The target was the bacterial peptide methionine sulfoxide reductase MsrB.

Target sequence: MQDPRKLSEEEWRNKLTPLQFNVLRQKGTERPFTGQYNDYFVEGVYHCAGCNVALFRSDTKFESGCGWPSFFEPAAKGSIEYKKDYSFGMIRIEVLCANCGGHLGHVFDDGPEPTGKRYCINSVALTFSPDRDQDDTSPDHQ

Starting minibinder sequence: NLLEEILKLAKYMKESPAKAMEQFQKVKRMFKRLIKEEKDPEKRRRLKEAFKLFMRVFYEQMPNPQ

Folding the sequences together gives this model.
């Protein structure tokens, strides 16, 4: 797999769906309440749709009512890059995949315990690997 | 009162995104307090439904999504 930091924008456009490209590379936002993972609480791990690194775990996902998947903590301390975002006359903290730089959404301080944080993430920026439906065609006898 | 603060939010959404976000957080905190303090389960359920509608309307109307 190519180093995701070395892909050109044209290579990203060819790799990603138009909606994924708009969100991950052009900082777009999916419409609220439309995303695949908005009302989704299956156990597993959410990965970056661009570079496939783990970003959030299901056990940190909560119902926020904001219309996007919300998490109170990233999967690992180095998984998320943070930048101040002054767009649209507001001051927010943009969150990005630390591995590929893909835009994910924003983080806020109105989240639940234990962190008080709400990572508000576009569904289209994520893919999901369930914990329980892992294909295991190798019986325990192997 | 909650209605007055919601009307301020509607006004601020036309004037200033920063003020609108601050006012939104205030109204959200007021909803959460009302729900926490409501002892009648049926009234609490209706408050929760009103809160969900408020949240949905705000995020659908705000020109900048989250």
């Amino acid at each position: 797999m190519q180093d995701p930091r070395k892909l050109s924008e044209e290579e990203w456009r060819n790799k990603l769906t138009p909606l994924q490209f708009n969100v991950l590379r052009q900082k777009g936002t999916e419409r609220p309440f439309t995303g695949q993972y908005n009302d989704y609480f299956v156990e597993g791990v959410y990965h970056c749709a661009g570079c496939n690194v783990a970003l959030f775990r299901s056990d940190t996902k909560f119902e926020s009512g904001c219309g996007w998947p919300s998490f109170f903590e990233p999967a690992a301390k180095g998984s998320i890059e943070y930048k101040k975002d002054y767009s649209f006359g507001m001051i927010r903290i943009e969150v990005l995949c630390a591995n590929c730089g893909g835009h994910l959404g924003h983080v806020f301080d109105d989240g639940p315990e234990p962190t008080g944080k709400r990572y508000c993430i576009n569904s289209v920026a994520l893919t999901f690997s369930p914990d329980r439906d892992q294909d295991d065609t190798s019986p325990d006898h192997q | 009162n909650l209605l007055e603060e919601i009307l301020k939010l509607a006004k601020y959404m036309k004037e200033s995104p920063a003020k609108a976000m601050e006012q939104f957080q205030k109204v959200k905190r007021m909803f959460k307090r009302l729900i926490k303090e409501e002892k009648d389960p049926e009234k609490r359920r209706r408050l929760k439904e009103a809160f969900k509608l408020f949240m949905r309307v705000f995020y659908e109307q705000m020109p900048n999504p989250q």

Every structure and binding outcome here was predicted from modeled complexes, and none was measured.

## Position 66

The first edit, Q66->I, weakened predicted binding. The binder's terminal glutamine had rested against the target's W68 and C120, with backbone hydrogen bonds to R92 and H106. With isoleucine, the binder could not be placed reliably, so the starting sequence remained the working design.

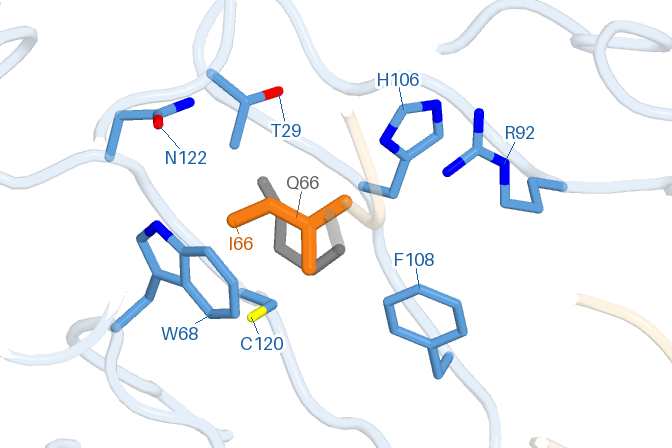
Q66->I, with the old side chain gray, the new one orange, and target residues including W68, H106 and C120 blue. The close-ups each come from a single predicted structure, whose polar contacts are dashed; some don't hold up in repeat predictions, and the text doesn't count them.

## Helix 3 and the tail

The calculation disfavored the combination of M55->Q, N64->D, P65->L and Q66->I. In the binder's tail loop, position 65 traded target W68 for F88 and M90, and took over the backbone bond to R92 from position 66. Binder Q55 only grazed target S64 and G65. No single edit could be blamed.

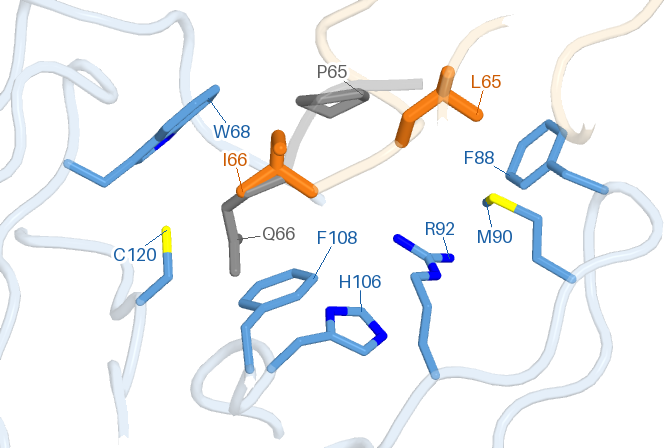
Q66->I and P65->L among target W68, F88, M90 and R92.

## Positions 32, 56, 59 and 65

With K32->N, R56->Y, Y59->I and P65->W, the design was far less likely to bind, by the model. Binder R56 had leaned on target F33, Y59 on C66 and W68, and P65 on W68. Changing these supports together may explain why no dependable complex emerged.

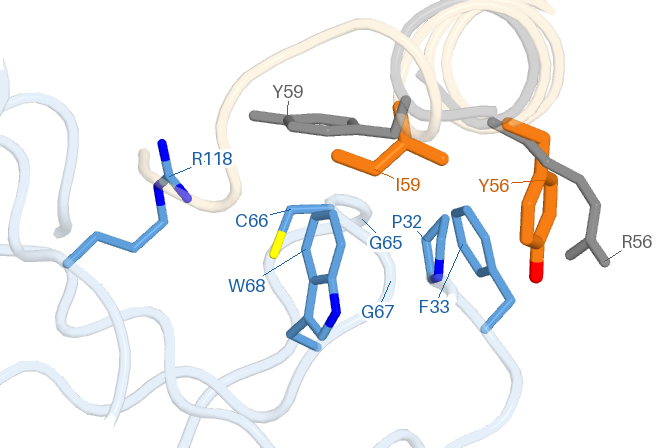
Y59->I and R56->Y, overlaid on the earlier pose, near target F33, C66 and W68.

## Positions 18, 56, 59 and 66

Together, A18->G, R56->K, Y59->M and Q66->S were expected to reduce affinity sharply. Binder Y59 and Q66 had both touched target W68, and their smaller replacements perhaps covered it poorly, although the binding geometry was too uncertain to tell.

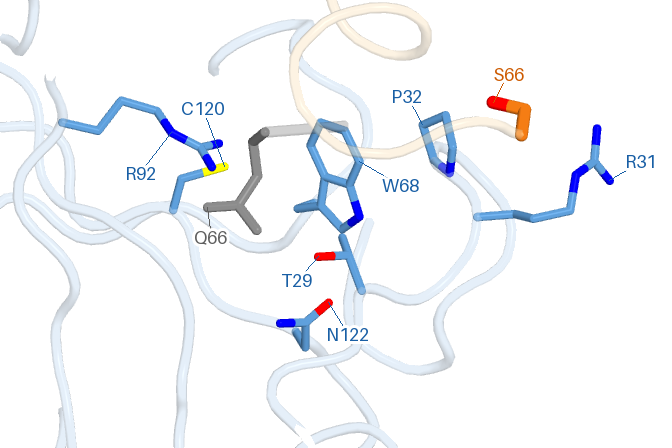
Q66->S, superimposed on the earlier pose, beside target W68, R92 and C120.

## Position 65

P65->L alone strengthened predicted binding and entered the working design. The proline had contacted target W68, whereas leucine lay against M90. Binder P17 lost its own contact with M90, and Q25 stopped packing against target D110. Pairing leucine with a flexible, nonpolar methionine plausibly outweighed those losses, though freeing the backbone from proline's ring may also have helped.

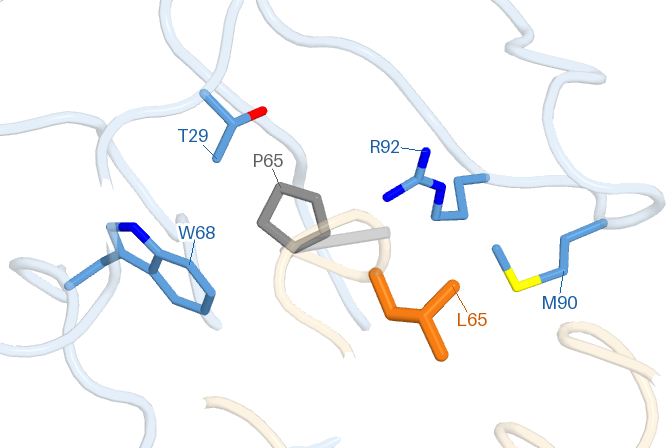
P65->L with target T29, W68, M90 and R92.

## Helix 2 and position 59

A design carrying A18->Y, Q25->R, K32->Y and Y59->A was strongly disfavored by the calculation. Binder A18 and K32 had only brushed the target, while Q25 had hydrogen-bonded to target D110. No reliable arrangement was found. Removing the ring that covered target C66 and W68 was one possible cause.

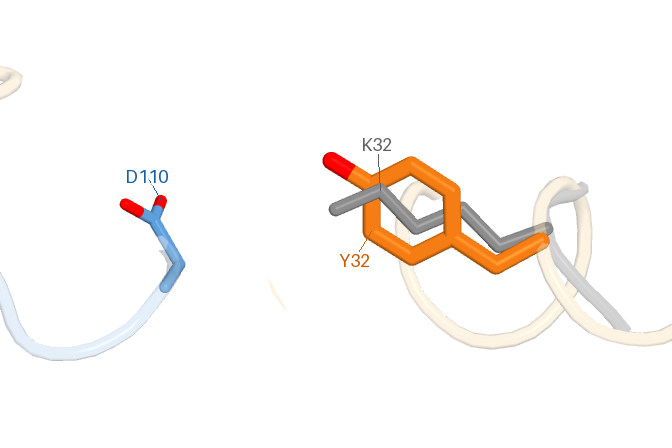
K32->Y, laid onto the earlier pose, near target D110.

## Position 55

On its own, M55->Q was expected to enhance affinity, and it joined L65 in the working design. On helix 3, methionine had simply rested against target G65. Glutamine kept that contact and added a hydrogen bond to the backbone of S64, suggesting that its amide suited this accessible stretch of main chain. Binder K32 also gained a bond to the backbone of target D110.

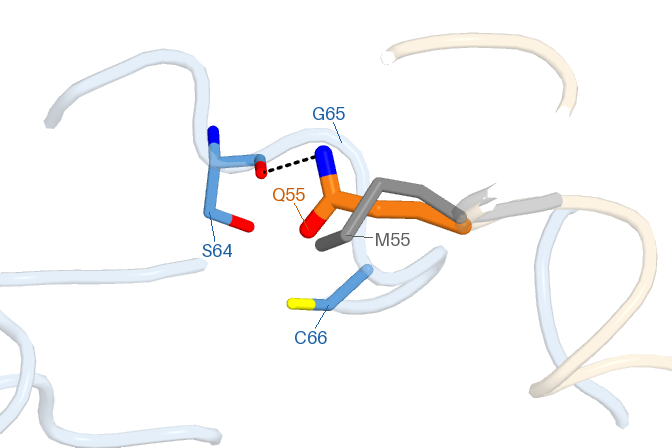
M55->Q beside target S64, G65 and C66.

## Helices 2 and 3

Predicted binding became much weaker with Q25->I, K28->E, R56->Y and Y59->D. Binder Q25 had hydrogen-bonded to target D110, and K28 had formed a salt bridge with it. Isoleucine's side chain cannot make that bond, and glutamate would likely repel the aspartate. With Y59's ring also gone and no trustworthy pose, the causes could not be separated.

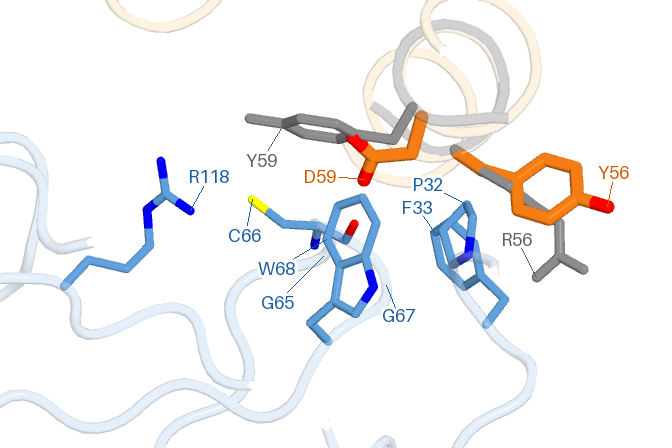
Y59->D and R56->Y, placed on the earlier pose, near target F33, W68 and R118.

## Position 24

F24->H made binding less likely, by the model. Neither residue at this helix 2 position touched the target steadily. Binder P17 and M21 actually gained contacts with target M90 and R92, respectively, so the contacts did not explain the result.

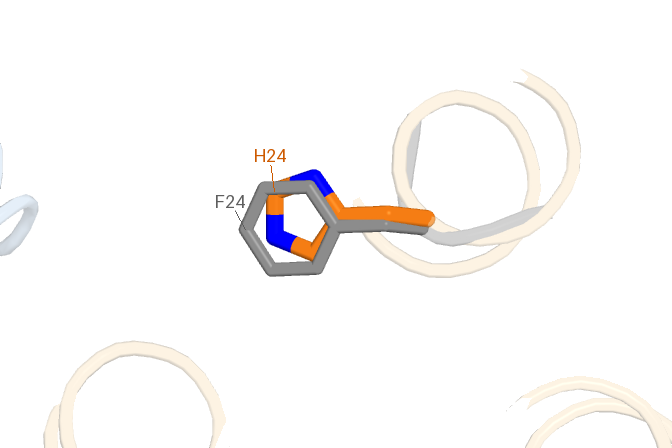
F24->H, with no target residue close enough to draw.

## Positions 23, 55, 61 and 65

Combining Q23->E, Q55->K, Q61->N and L65->P greatly weakened predicted binding. Binder K55 preserved glutamine's contacts, and positions 23 and 61 had no steady ones. The restored proline left target M90 for W68, making that reversal a reasonable suspect, though the new charges could also have mattered.

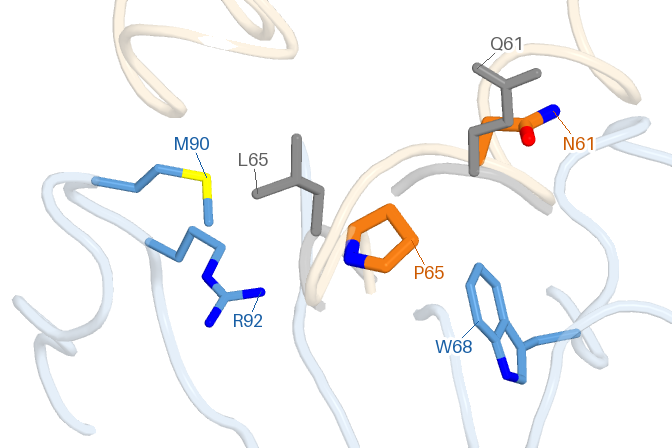
L65->P and Q61->N with target W68, M90 and R92.

## Leucine at 59

Y59->L was heavily disfavored by the calculation. Leucine still reached target C66 and W68, but binder Q55 lost its bond to target S64, and L65 lost its contact with M90. Tyrosine's broad ring may have seated the binder so that these other contacts could form.

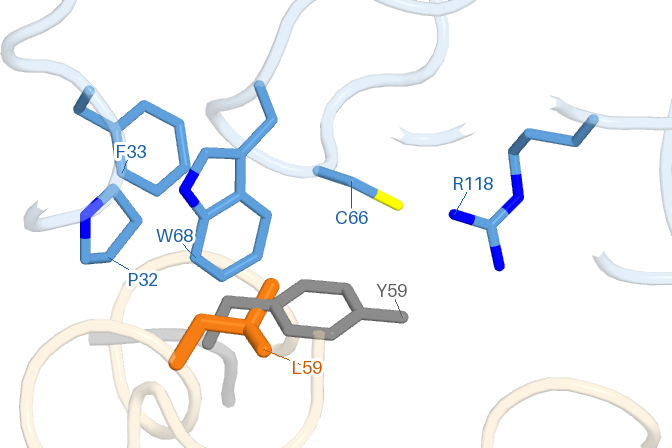
Y59->L near target P32, C66 and W68.

## Valine at 66

Q66->V was expected to lower affinity considerably. In the working design, glutamine touched target T29, W68 and C120 and hydrogen-bonded to N122. Valine kept W68 and the backbone bond to H106, and found F108, but lost T29, C120 and N122. The backbone bond to target R92 shifted to binder L65, and binder Q25 released D110. This site appeared to prefer a longer, polar side chain.

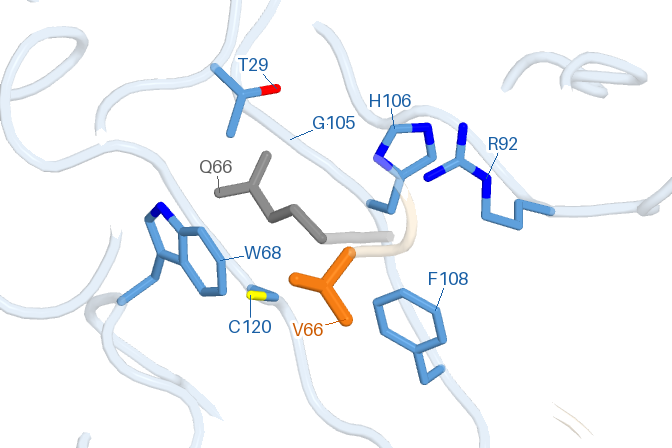
Q66->V among target W68, H106, F108 and C120.

## Positions 25, 60, 64 and 65

Q25->E, E60->L, N64->P and L65->P left the design far less likely to bind, by the model. Binder E60 had contacted target F33, N64 had engaged F88 and R92, and L65 had met M90. No convincing complex formed. Consecutive prolines may have constrained the tail, and binder E25 may have repelled target D110.

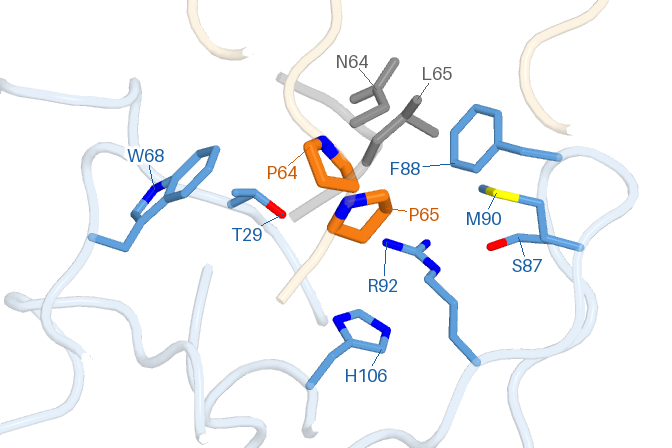
L65->P and N64->P, overlaid on the earlier pose, near target F88, M90 and R92.

## Positions 21, 24, 44 and 55

With M21->F, F24->H, R44->K and Q55->K, predicted binding was weaker. Binder F21 retained target M90 and added R92 and F108, K55 kept glutamine's contacts, and positions 24 and 44 had no lasting partner. The added contacts offered no explanation for the decline.

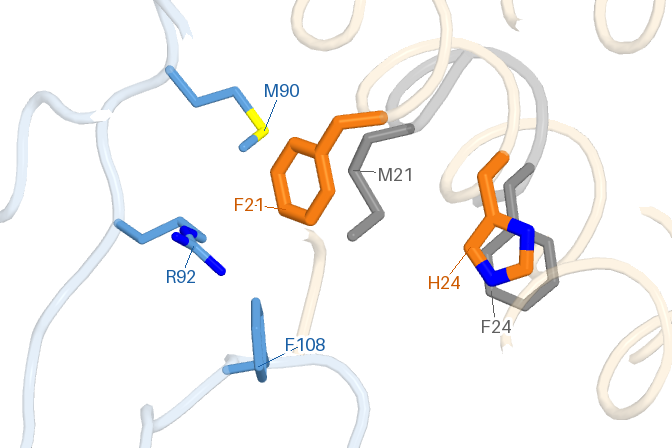
M21->F and F24->H with target M90, R92 and F108.

## Positions 9, 24, 44 and 64

L9->A, F24->H, R44->K and N64->D were together favored by the calculation, and all passed into the working design. Only position 64 touched the target steadily, and aspartate kept asparagine's contact with target F88 and its backbone bond to R92. A negative charge near that arginine might have helped, but no edit could be credited individually. F24->H, disfavored alone, was tolerated in this company.

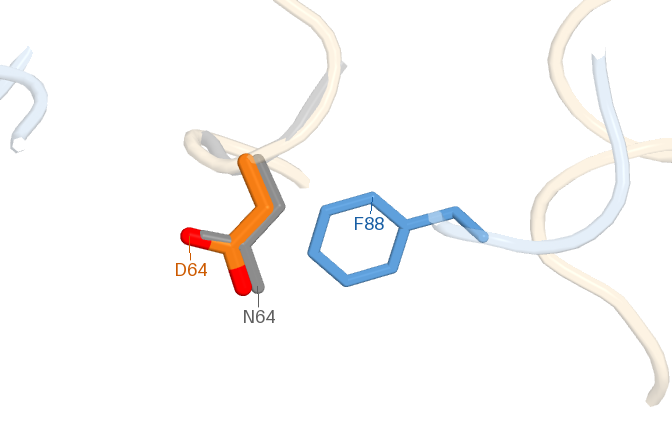
N64->D beside target F88.

## Positions 21, 52, 64 and 65

M21->I, K52->M, D64->P and L65->E brought a large drop in expected affinity. Binder M21 had contacted target M90 and F108, and L65 had lain against F88 and M90. A charged glutamate would probably suit that nonpolar patch poorly, but the new pose was too uncertain to interpret.

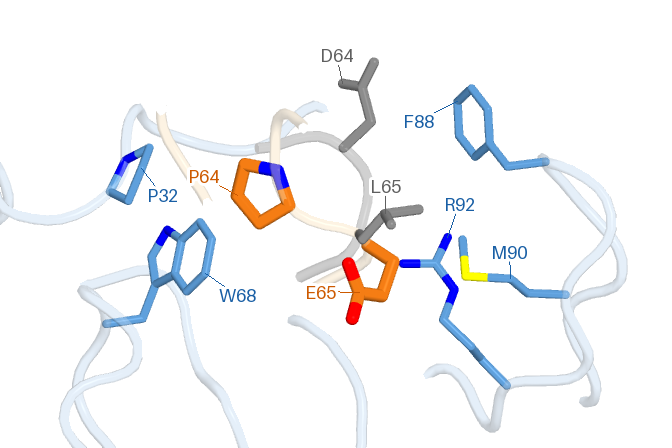
L65->E and D64->P near target F88, M90 and R92.

## Position 25 and the tail

For Q25->K, D64->F, L65->F and Q66->N, predicted binding was much weaker. Binder K25 lost the bond to target D110, and the bonds from binder K32 and Q55 disappeared too. Both phenylalanines reached target M90, and N66 still bonded to target N122. An engaged tail apparently could not offset losses along the helices.

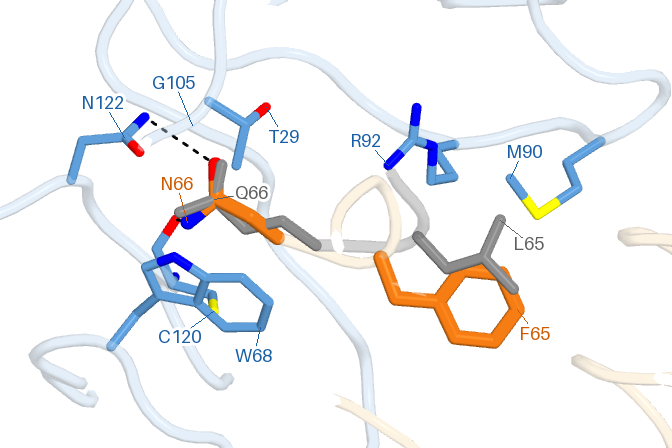
Q66->N and L65->F among target W68, M90, C120 and N122.

## Methionine at 59

Y59->M made binding far less likely, by the model. Tyrosine now touched target P32 as well as C66 and W68, and methionine retained only the latter two. As with leucine, a nonpolar chain seemed a poor substitute for tyrosine's rigid, hydroxyl-bearing ring.

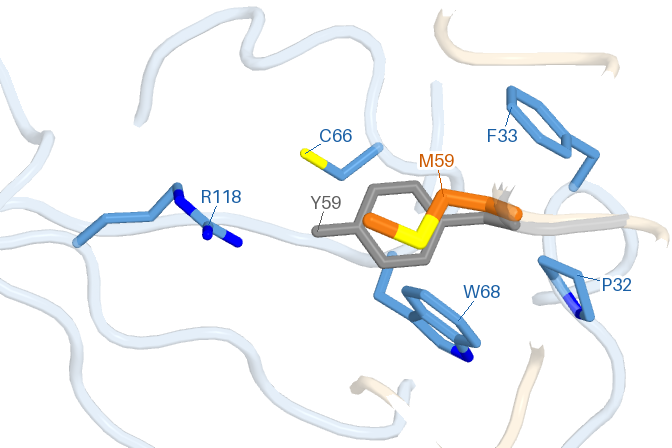
Y59->M beside target P32, C66 and W68.

## Position 56

R56->W was strongly disfavored by the calculation. Both side chains rested on target F33, while binder M21 lost its contact with target F108. The bulky ring may have shifted the binder, but the contacts explained little of so large a drop.

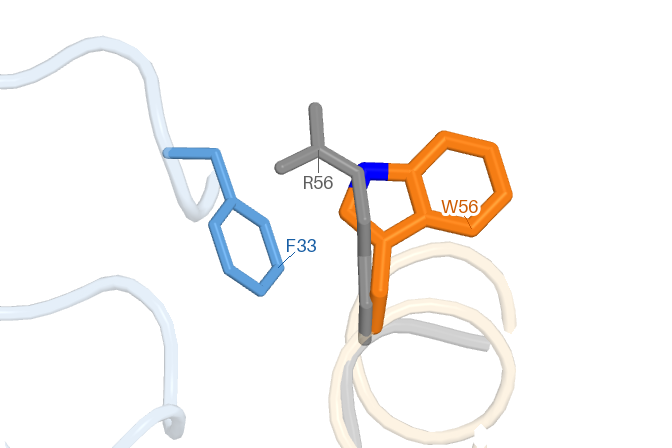
R56->W against target F33.

## What the target wanted

The best design carried L9->A, F24->H, R44->K, M55->Q, N64->D and P65->L. Its predicted binding was far stronger than the starting design's, and its interface was modeled with confidence.

Final sequence: NLLEEILKAAKYMKESPAKAMEQHQKVKRMFKRLIKEEKDPEKKRRLKEAFKLFQRVFYEQMPDLQ

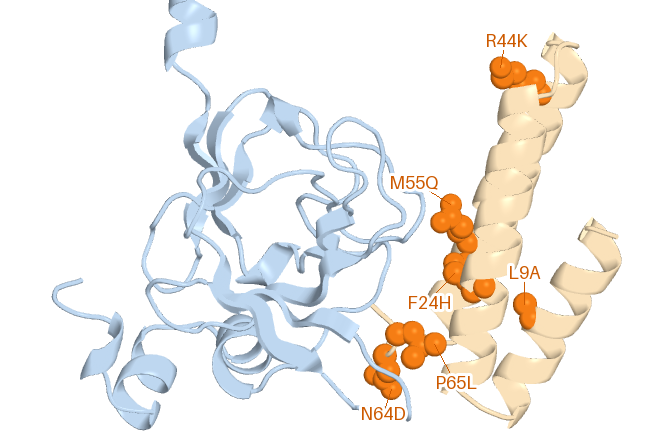
The whole final complex, with the target pale blue, the binder pale orange, and side chains that differ from the start as orange spheres.

The predictions favored a binder with tyrosine at 59 against target P32, C66 and W68, and glutamine at 66 reaching W68, C120 and N122. They also favored leucine at 65 on the nonpolar F88 and M90 patch, and glutamine at 55 bonding to the backbone of target S64. The tail's backbone bonded to target R92 and H106, with aspartate accepted at 64.

Around this core, binder M21 covered target M90 and F108, binder R56 and E60 lay against target F33, and polar Q25 joined positive K28 and K32 in engaging target D110. Of these, only R56 was tested alone.

The calculation argued against leucine or methionine at 59, branched nonpolar residues at 66, proline at 65 and tryptophan at 56. Less directly, it discouraged acidic residues facing target D110 or the M90 patch.